Student: The target is an AraC family transcriptional regulator from Dictyoglomus, possibly just one domain of it.

Target sequence: MNVGKRIRETRKKHNMKLEDLAEKTGLSLSYISLIERGLKNPSLKALERIAKAFNLPTSYFFSEDNDETIETFLRTKTSLDEDERRMIIQLIKSLESKKGVRRTD

Starting minibinder: SKEDIRFLASIVDMLKSFIVENPDLFSEDQFERFRGIFGTLFNDAAEEMKKDPSEETLNLAFSLASFYNTMQALIEKKKAQ

Structure prediction before any mutation:
């Protein structure tokens, strides 16, 4: 499941229209629509606003239920070596850790 | 799959934002290594786009190029300090 699909599913679970989410987040309806369809990647700030609108931690949208792990994708679909893949995984873990710390506001 | 490509593009953009917001967590050497890694990933995505052009592949390539350019800018900024 990708981030946009997870946002759409969560919005529908809360019985919200696109317009309702746009109003709650302060994001444009067109931007949210593009994000949900996977045509635009959400910025970190946009994702924080979306998560807040649902009373969910931002990490909810990073912890994807995927059929394929990021490591497996990097190994099978890219030219990266093991050290390079390890660096990307460590960077992702750093992002996930910092997201928890940034919940102070 | 197309869903995986969209997810990867989202991750690339979020990693870029994280680094830009927290530049002091990273050394110049780390920016150089990230630039190299994402240059390689861009080349891989560009080849895939030539074979199978799609909105998803194009969007991923744009995200990778943006990340690469952002690392280049951060490297230049550190060198100017």
């Amino acid at each position: 499941m990708n981030v946009g699909k997870r946002i759409r599913e969560t919005r529908k679970k809360h019985n919200m229209k696109l317009e309702d989410l746009a109003e709650k987040t302060g994001l444009s309806l067109s931007y949210i629509s593009l994000i949900e369809r996977g045509l635009k990647n959400p910025s970190l700030k946009a994702l924080e606003r979306i998560a807040k609108a649902f009373n969910l931690p931002t990490s909810y949208f990073f912890s994807e239920d995927n059929d394929e792990t990021i490591e497996t994708f990097l190994r099978t679909k890219t030219s990266l070596d093991e050290d390079e893949r390890r660096m990307i995984i460590q960077l992702i873990k750093s992002l996930e850790s910092k997201k928890g710390v940034r919940r102070t506001d | 799959s197309k869903e995986d490509i969209r997810f990867l593009a989202s991750i690339v953009d979020m990693l870029k934002s994280f680094i830009v917001e927290n530049p002091d967590l990273f050394s110049e050497d780390q920016f150089e290594r990230f630039r190299g890694i994402f240059g390689t990933l861009f080349n891989d995505a560009a080849e895939e786009m030539k074979k199978d052009p799609s909105e998803e592949t194009l969007n991923l390539a744009f995200s990778l190029a943006s990340f690469y350019n952002t690392m280049q800018a951060l490297i230049e900024k550190k060198k100017a300090q």

Tutor: All structures and binding changes here are computed predictions, unconfirmed by measurement.

Student: Is binding predicted to be tighter or looser with lysine in place of the binder's Phe18?

Tutor: Looser. This replacement puts a charge where helix 1 had an aromatic ring. Neither version docks reliably, so contacts cannot explain the loss. The starting design remains the template we build on.

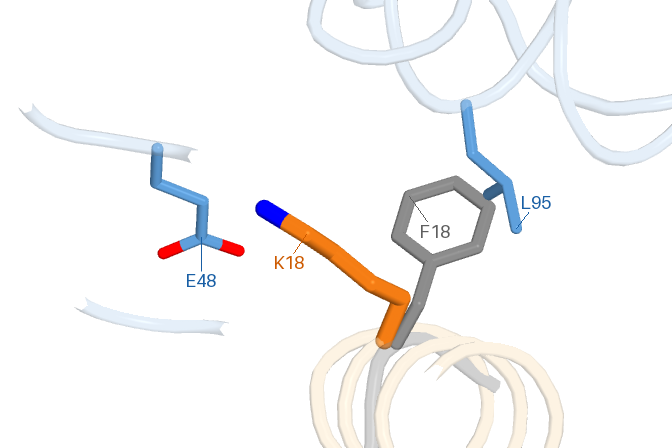
Lysine (orange) in place of Phe18 (gray), with the old binder overlaid on the new pose, near target Glu48 and Leu95 (blue). Each close-up shows one of several predicted models, with close polar atoms joined by dashes; a bond that most other predictions lack is treated as absent in the text.

Student: What would you expect tyrosine in place of Arg33 to do to binding?

Tutor: Probably nothing. From helix 2, the tyrosine rests against target Met87, but the template's pose is too uncertain for comparison. Arginine stays.

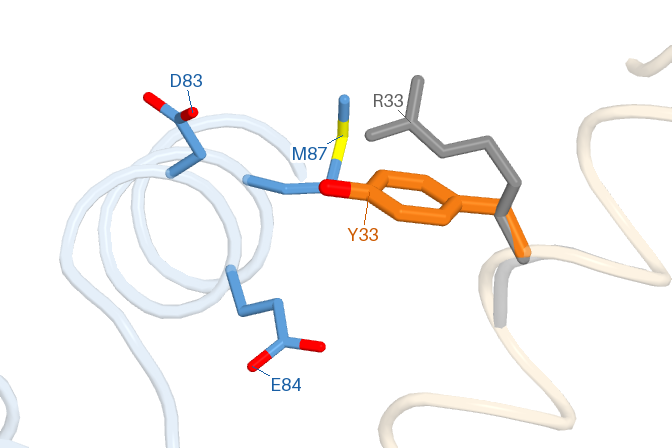
Tyrosine in place of Arg33, overlaid, near target Asp83, Glu84 and Met87.

Student: Is predicted binding preserved with glutamine in place of Glu21?

Tutor: Yes, essentially. Removing this charge from helix 1 leaves the docking unresolved, and the template is unchanged.

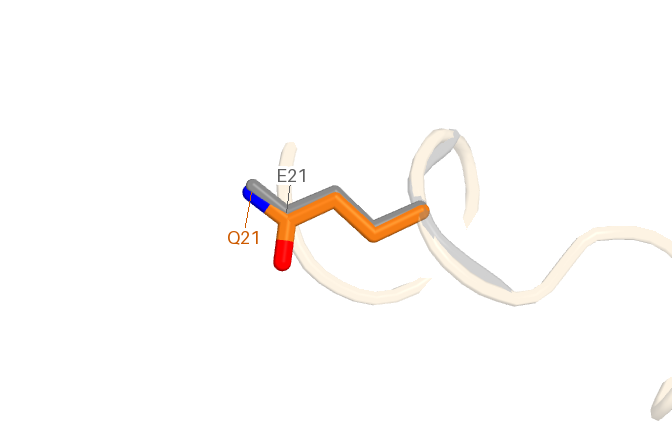
Glutamine in place of Glu21, overlaid, with no target residue close enough to show.

Student: What consequence does tyrosine in place of Leu41 have?

Tutor: Predicted binding weakens. A larger, more polar side chain may fit poorly on helix 2, though no dependable pose supports that guess. Leucine stays.

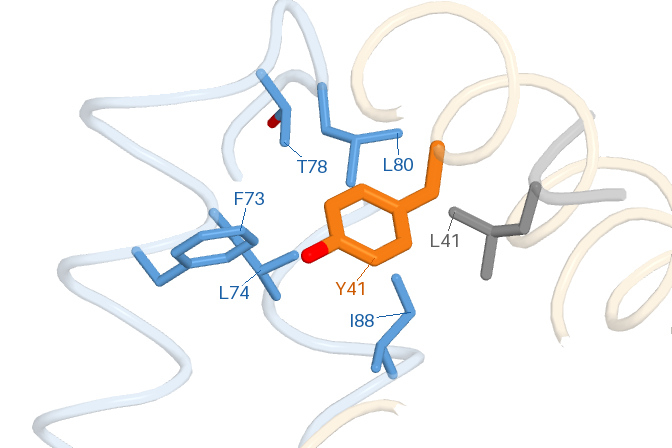
Tyrosine in place of Leu41, near target Phe73, Leu74, Thr78, Leu80 and Ile88.

Student: Would the binder do better or worse with arginine in place of Glu3?

Tutor: Neither; it is predicted to bind similarly. Reversing this charge early in helix 1 does not settle the pose, so we keep glutamate.

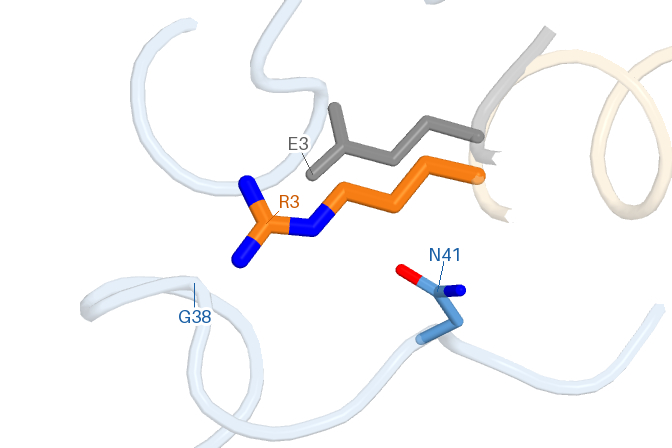
Arginine in place of Glu3, overlaid, near target Gly38 and Asn41.

Student: Does computed binding rise with serine in place of Asp4?

Tutor: No, it stays flat. The docking is just as uncertain with a small neutral side chain here, and aspartate remains.

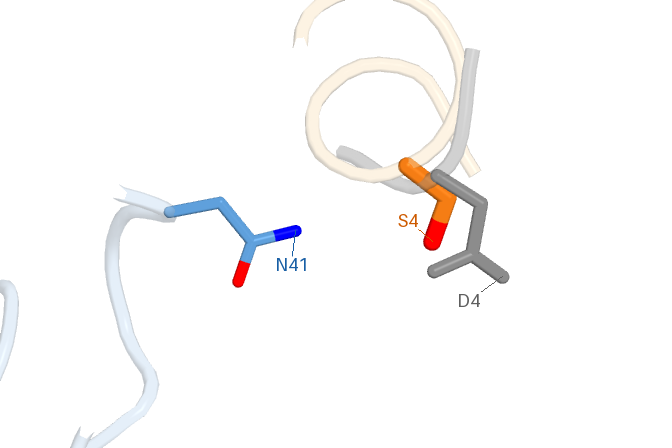
Serine in place of Asp4, overlaid, near target Asn41.

Student: Tighter or looser with lysine in place of Ile37?

Tutor: Looser, by prediction. Helix 2 trades a hydrophobic side chain for a charged one, but there are no trustworthy contacts to interpret. Isoleucine stays.

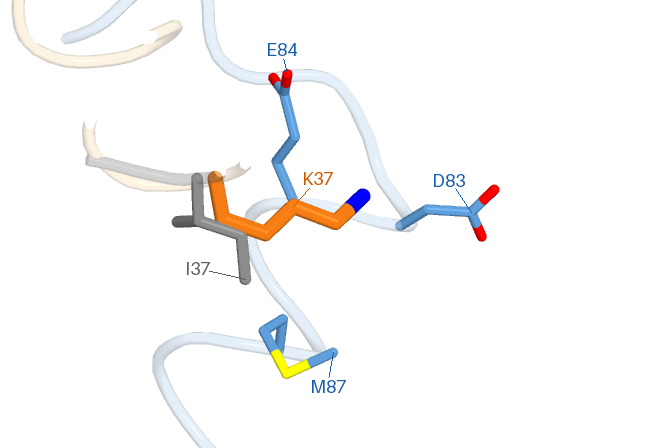
Lysine in place of Ile37, overlaid, near target Asp83, Glu84 and Met87.

Student: What would you expect isoleucine in place of Met14 to do to binding?

Tutor: Probably strengthen it. With methionine the pose was unresolved; now Ile14, on helix 1, lies against target Leu44. A compact, branched side chain may seat more definitely on that hydrophobic surface than flexible methionine. This becomes the template.

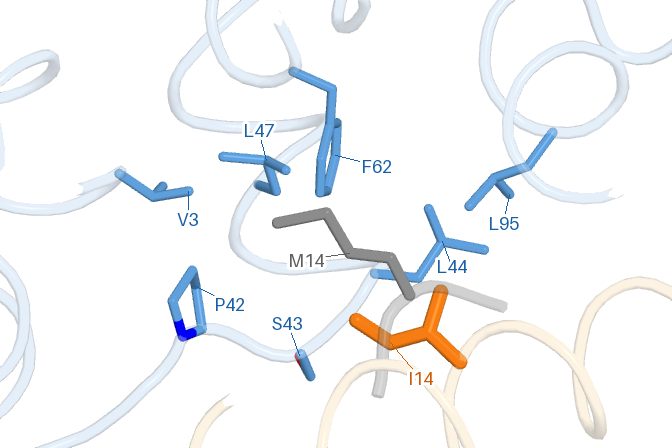
Isoleucine in place of Met14, near target Leu44, Leu47 and Phe62.

Student: Is predicted binding preserved with phenylalanine in place of Ser10?

Tutor: Preserved and greatly improved. One helical turn from Ile14, serine only grazed target Asn41 and Pro42. The ring packs against both, and also Val3, Leu47 and Phe62, apparently filling a largely hydrophobic hollow. Binder Phe7 loses target Val3, but binder Glu3 now meets Met1 and Asn2, and binder Asp4 meets Phe73. Phe10 joins Ile14 in the template.

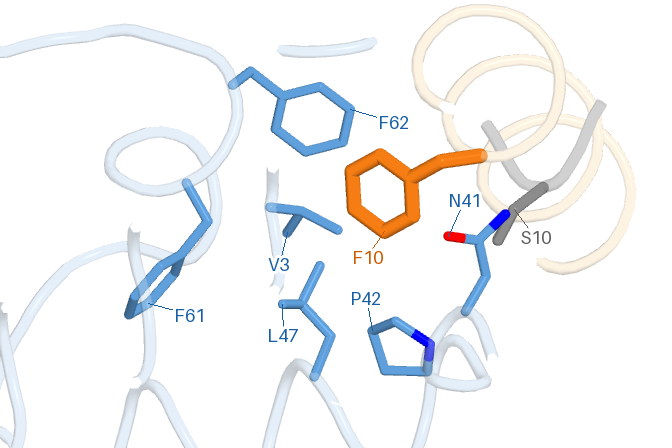
Phenylalanine in place of Ser10, near target Val3, Asn41, Pro42, Leu47 and Phe62.

Student: On this template, what consequence does lysine in place of Phe18 have?

Tutor: Predicted binding becomes much weaker. The ring covered target Leu91, Ser94 and Leu95; lysine keeps only Leu95 and adds Leu44. Setting a charge between leucines is probably costly, which would also fit the earlier loss with this replacement. Binder Glu3 and Asp4 lose contacts too. Phenylalanine stays.

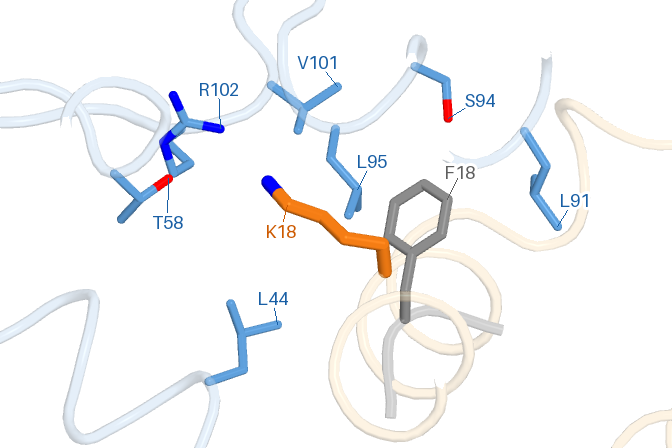
Lysine in place of Phe18, near target Leu44, Leu91, Ser94 and Leu95.

Student: Would binding be better or worse with aspartate in place of Ser17?

Tutor: Neither; the prediction is similar. Both touch target Leu44 from helix 1, and aspartate adds a hydrogen bond to its backbone. Binder Glu21 gains a salt bridge to target Lys99, while binder Asp4 loses one to Lys77. These changes may cancel, and the template keeps serine.

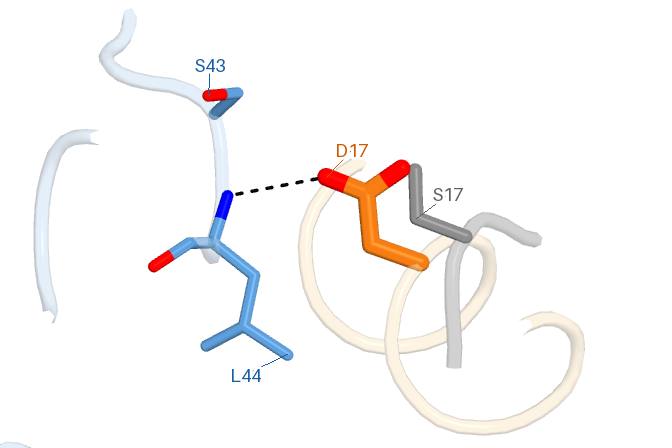
Aspartate in place of Ser17, near target Ser43 and Leu44.

Student: Does computed binding rise with methionine in place of Phe7?

Tutor: No, it stays level. This helix 1 ring touched target Met1, Phe62, Ile70 and Phe73. Methionine keeps Phe62 and shifts to Asn2 and Val3, suggesting that another sizeable hydrophobic side chain can serve here. We keep Phe7.

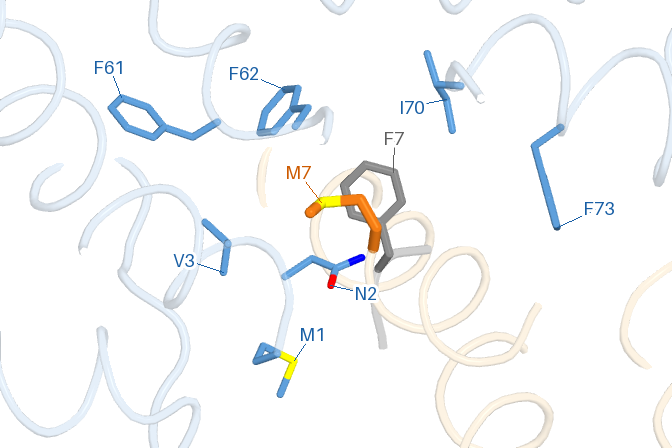
Methionine in place of Phe7, near target Asn2, Val3, Phe62 and Phe73.

Student: Tighter or looser with tyrosine in place of Phe67?

Tutor: Tighter, in the prediction. Neither residue, on helix 3, makes lasting contact with the target, so the effect is presumably indirect. Binder Leu8 gains target Thr78 and binder Phe18 gains Leu44, while Phe7, Leu15 and Ile37 of the binder each lose a partner. That reshuffling does not clearly explain the gain. Tyr67 enters the template.

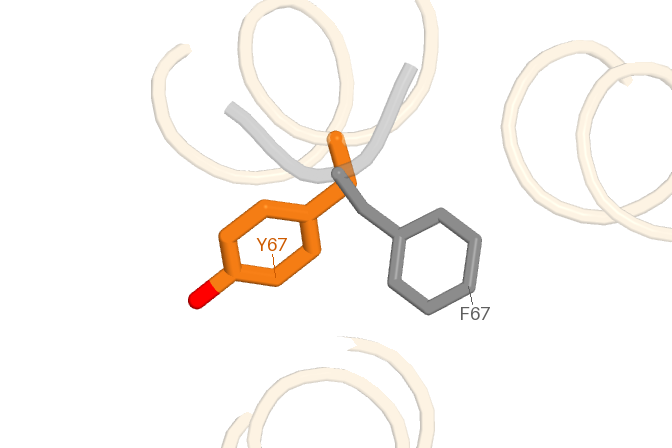
Tyrosine in place of Phe67, with no target residue close enough to show.

Student: What would you expect glutamate in place of Phe7 to do to binding?

Tutor: Probably weaken it greatly. Glutamate still touches target Met1 and Phe73, and hydrogen-bonds to the Met1 backbone, but loses Phe62. Binder Glu3 also loses its hold on target Met1 and Asn2. Since methionine was tolerated, the likely problem is a charge on a hydrophobic patch. Phe7 stays.

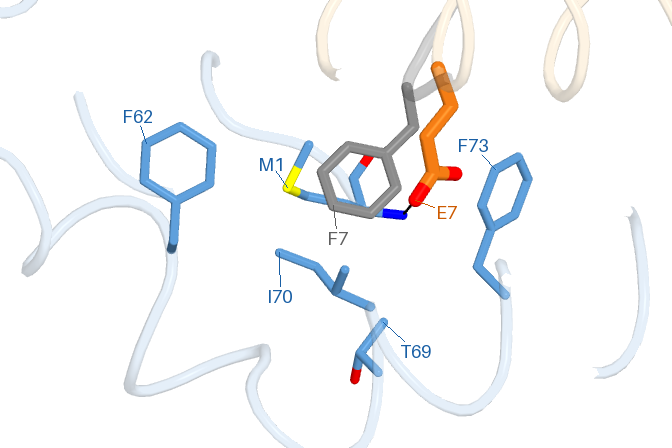
Glutamate in place of Phe7, near target Met1, Phe62 and Phe73.

Student: Is predicted binding preserved with tryptophan in place of Ile14?

Tutor: No, it is sharply reduced. Tryptophan keeps isoleucine's partners, target Leu44 and Phe62, and adds Leu91, Ile92 and Leu95. However, binder Leu15 and Ile19 lose Leu91, and binder Phe18 loses Ser94. The bulky ring seems to reach further at its neighbours' expense, so isoleucine stays.

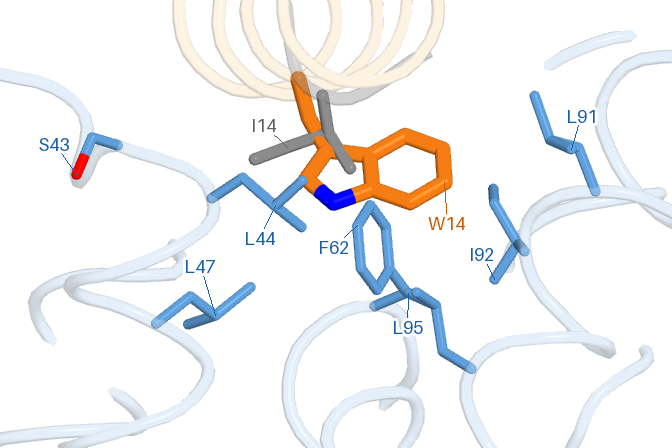
Tryptophan in place of Ile14, near target Leu44, Phe62, Leu91, Ile92 and Leu95.

Student: What consequence does glutamine in place of Ile14 have?

Tutor: Predicted binding becomes far weaker. Glutamine retains target Phe62 and hydrogen-bonds to the Pro42 backbone, but both it and binder Phe18 lose Leu44. That bond probably cannot repay burying a polar amide. Considering methionine and tryptophan too, this site appears to prefer a compact hydrophobic side chain. The template keeps Ile14.

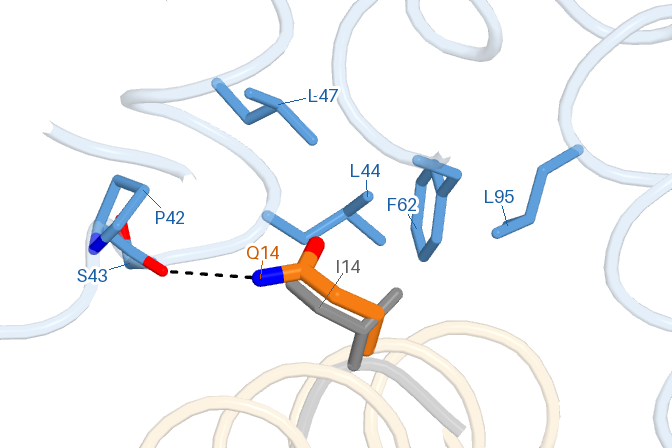
Glutamine in place of Ile14, near target Pro42, Leu44 and Phe62.

Student: Which design comes out best overall?

Tutor: The template carrying Phe10, Ile14 and Tyr67. It has a confidently modelled interface and is predicted to bind far better than the start.

Its sequence: SKEDIRFLAFIVDILKSFIVENPDLFSEDQFERFRGIFGTLFNDAAEEMKKDPSEETLNLAFSLASYYNTMQALIEKKKAQ

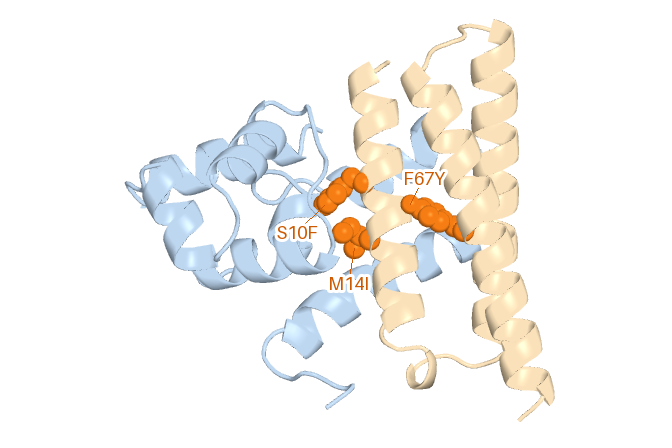
The final complex, with the target pale blue, the binder pale orange and side chains differing from the start as orange spheres.

Student: What does this target want from a binder?

Tutor: The predictions favor a hydrophobic face on helix 1, converging on target Phe62 and Leu44. On the binder, that means a sizeable nonpolar residue at 7, phenylalanine filling the hollow at 10, compact isoleucine at 14, and phenylalanine at 18 against target Leu91 and Leu95. Binder Ile11 and Leu15 extend this face.

Helix 2 adds binder Phe34, Ile37 and Leu41 along the target stretch from Thr78 to Leu91, with binder Asp44 hydrogen-bonding to target Ser79. Away from the interface, tyrosine is favored at 67.

Avoid charge at binder positions 7 and 18, and polarity or excess bulk at 14. Lysine at 37 and tyrosine at 41 also look unfavorable, though both were judged without a reliable pose. An added hydrogen bond or wider contact is not enough, in these predictions, when it disturbs the hydrophobic fit.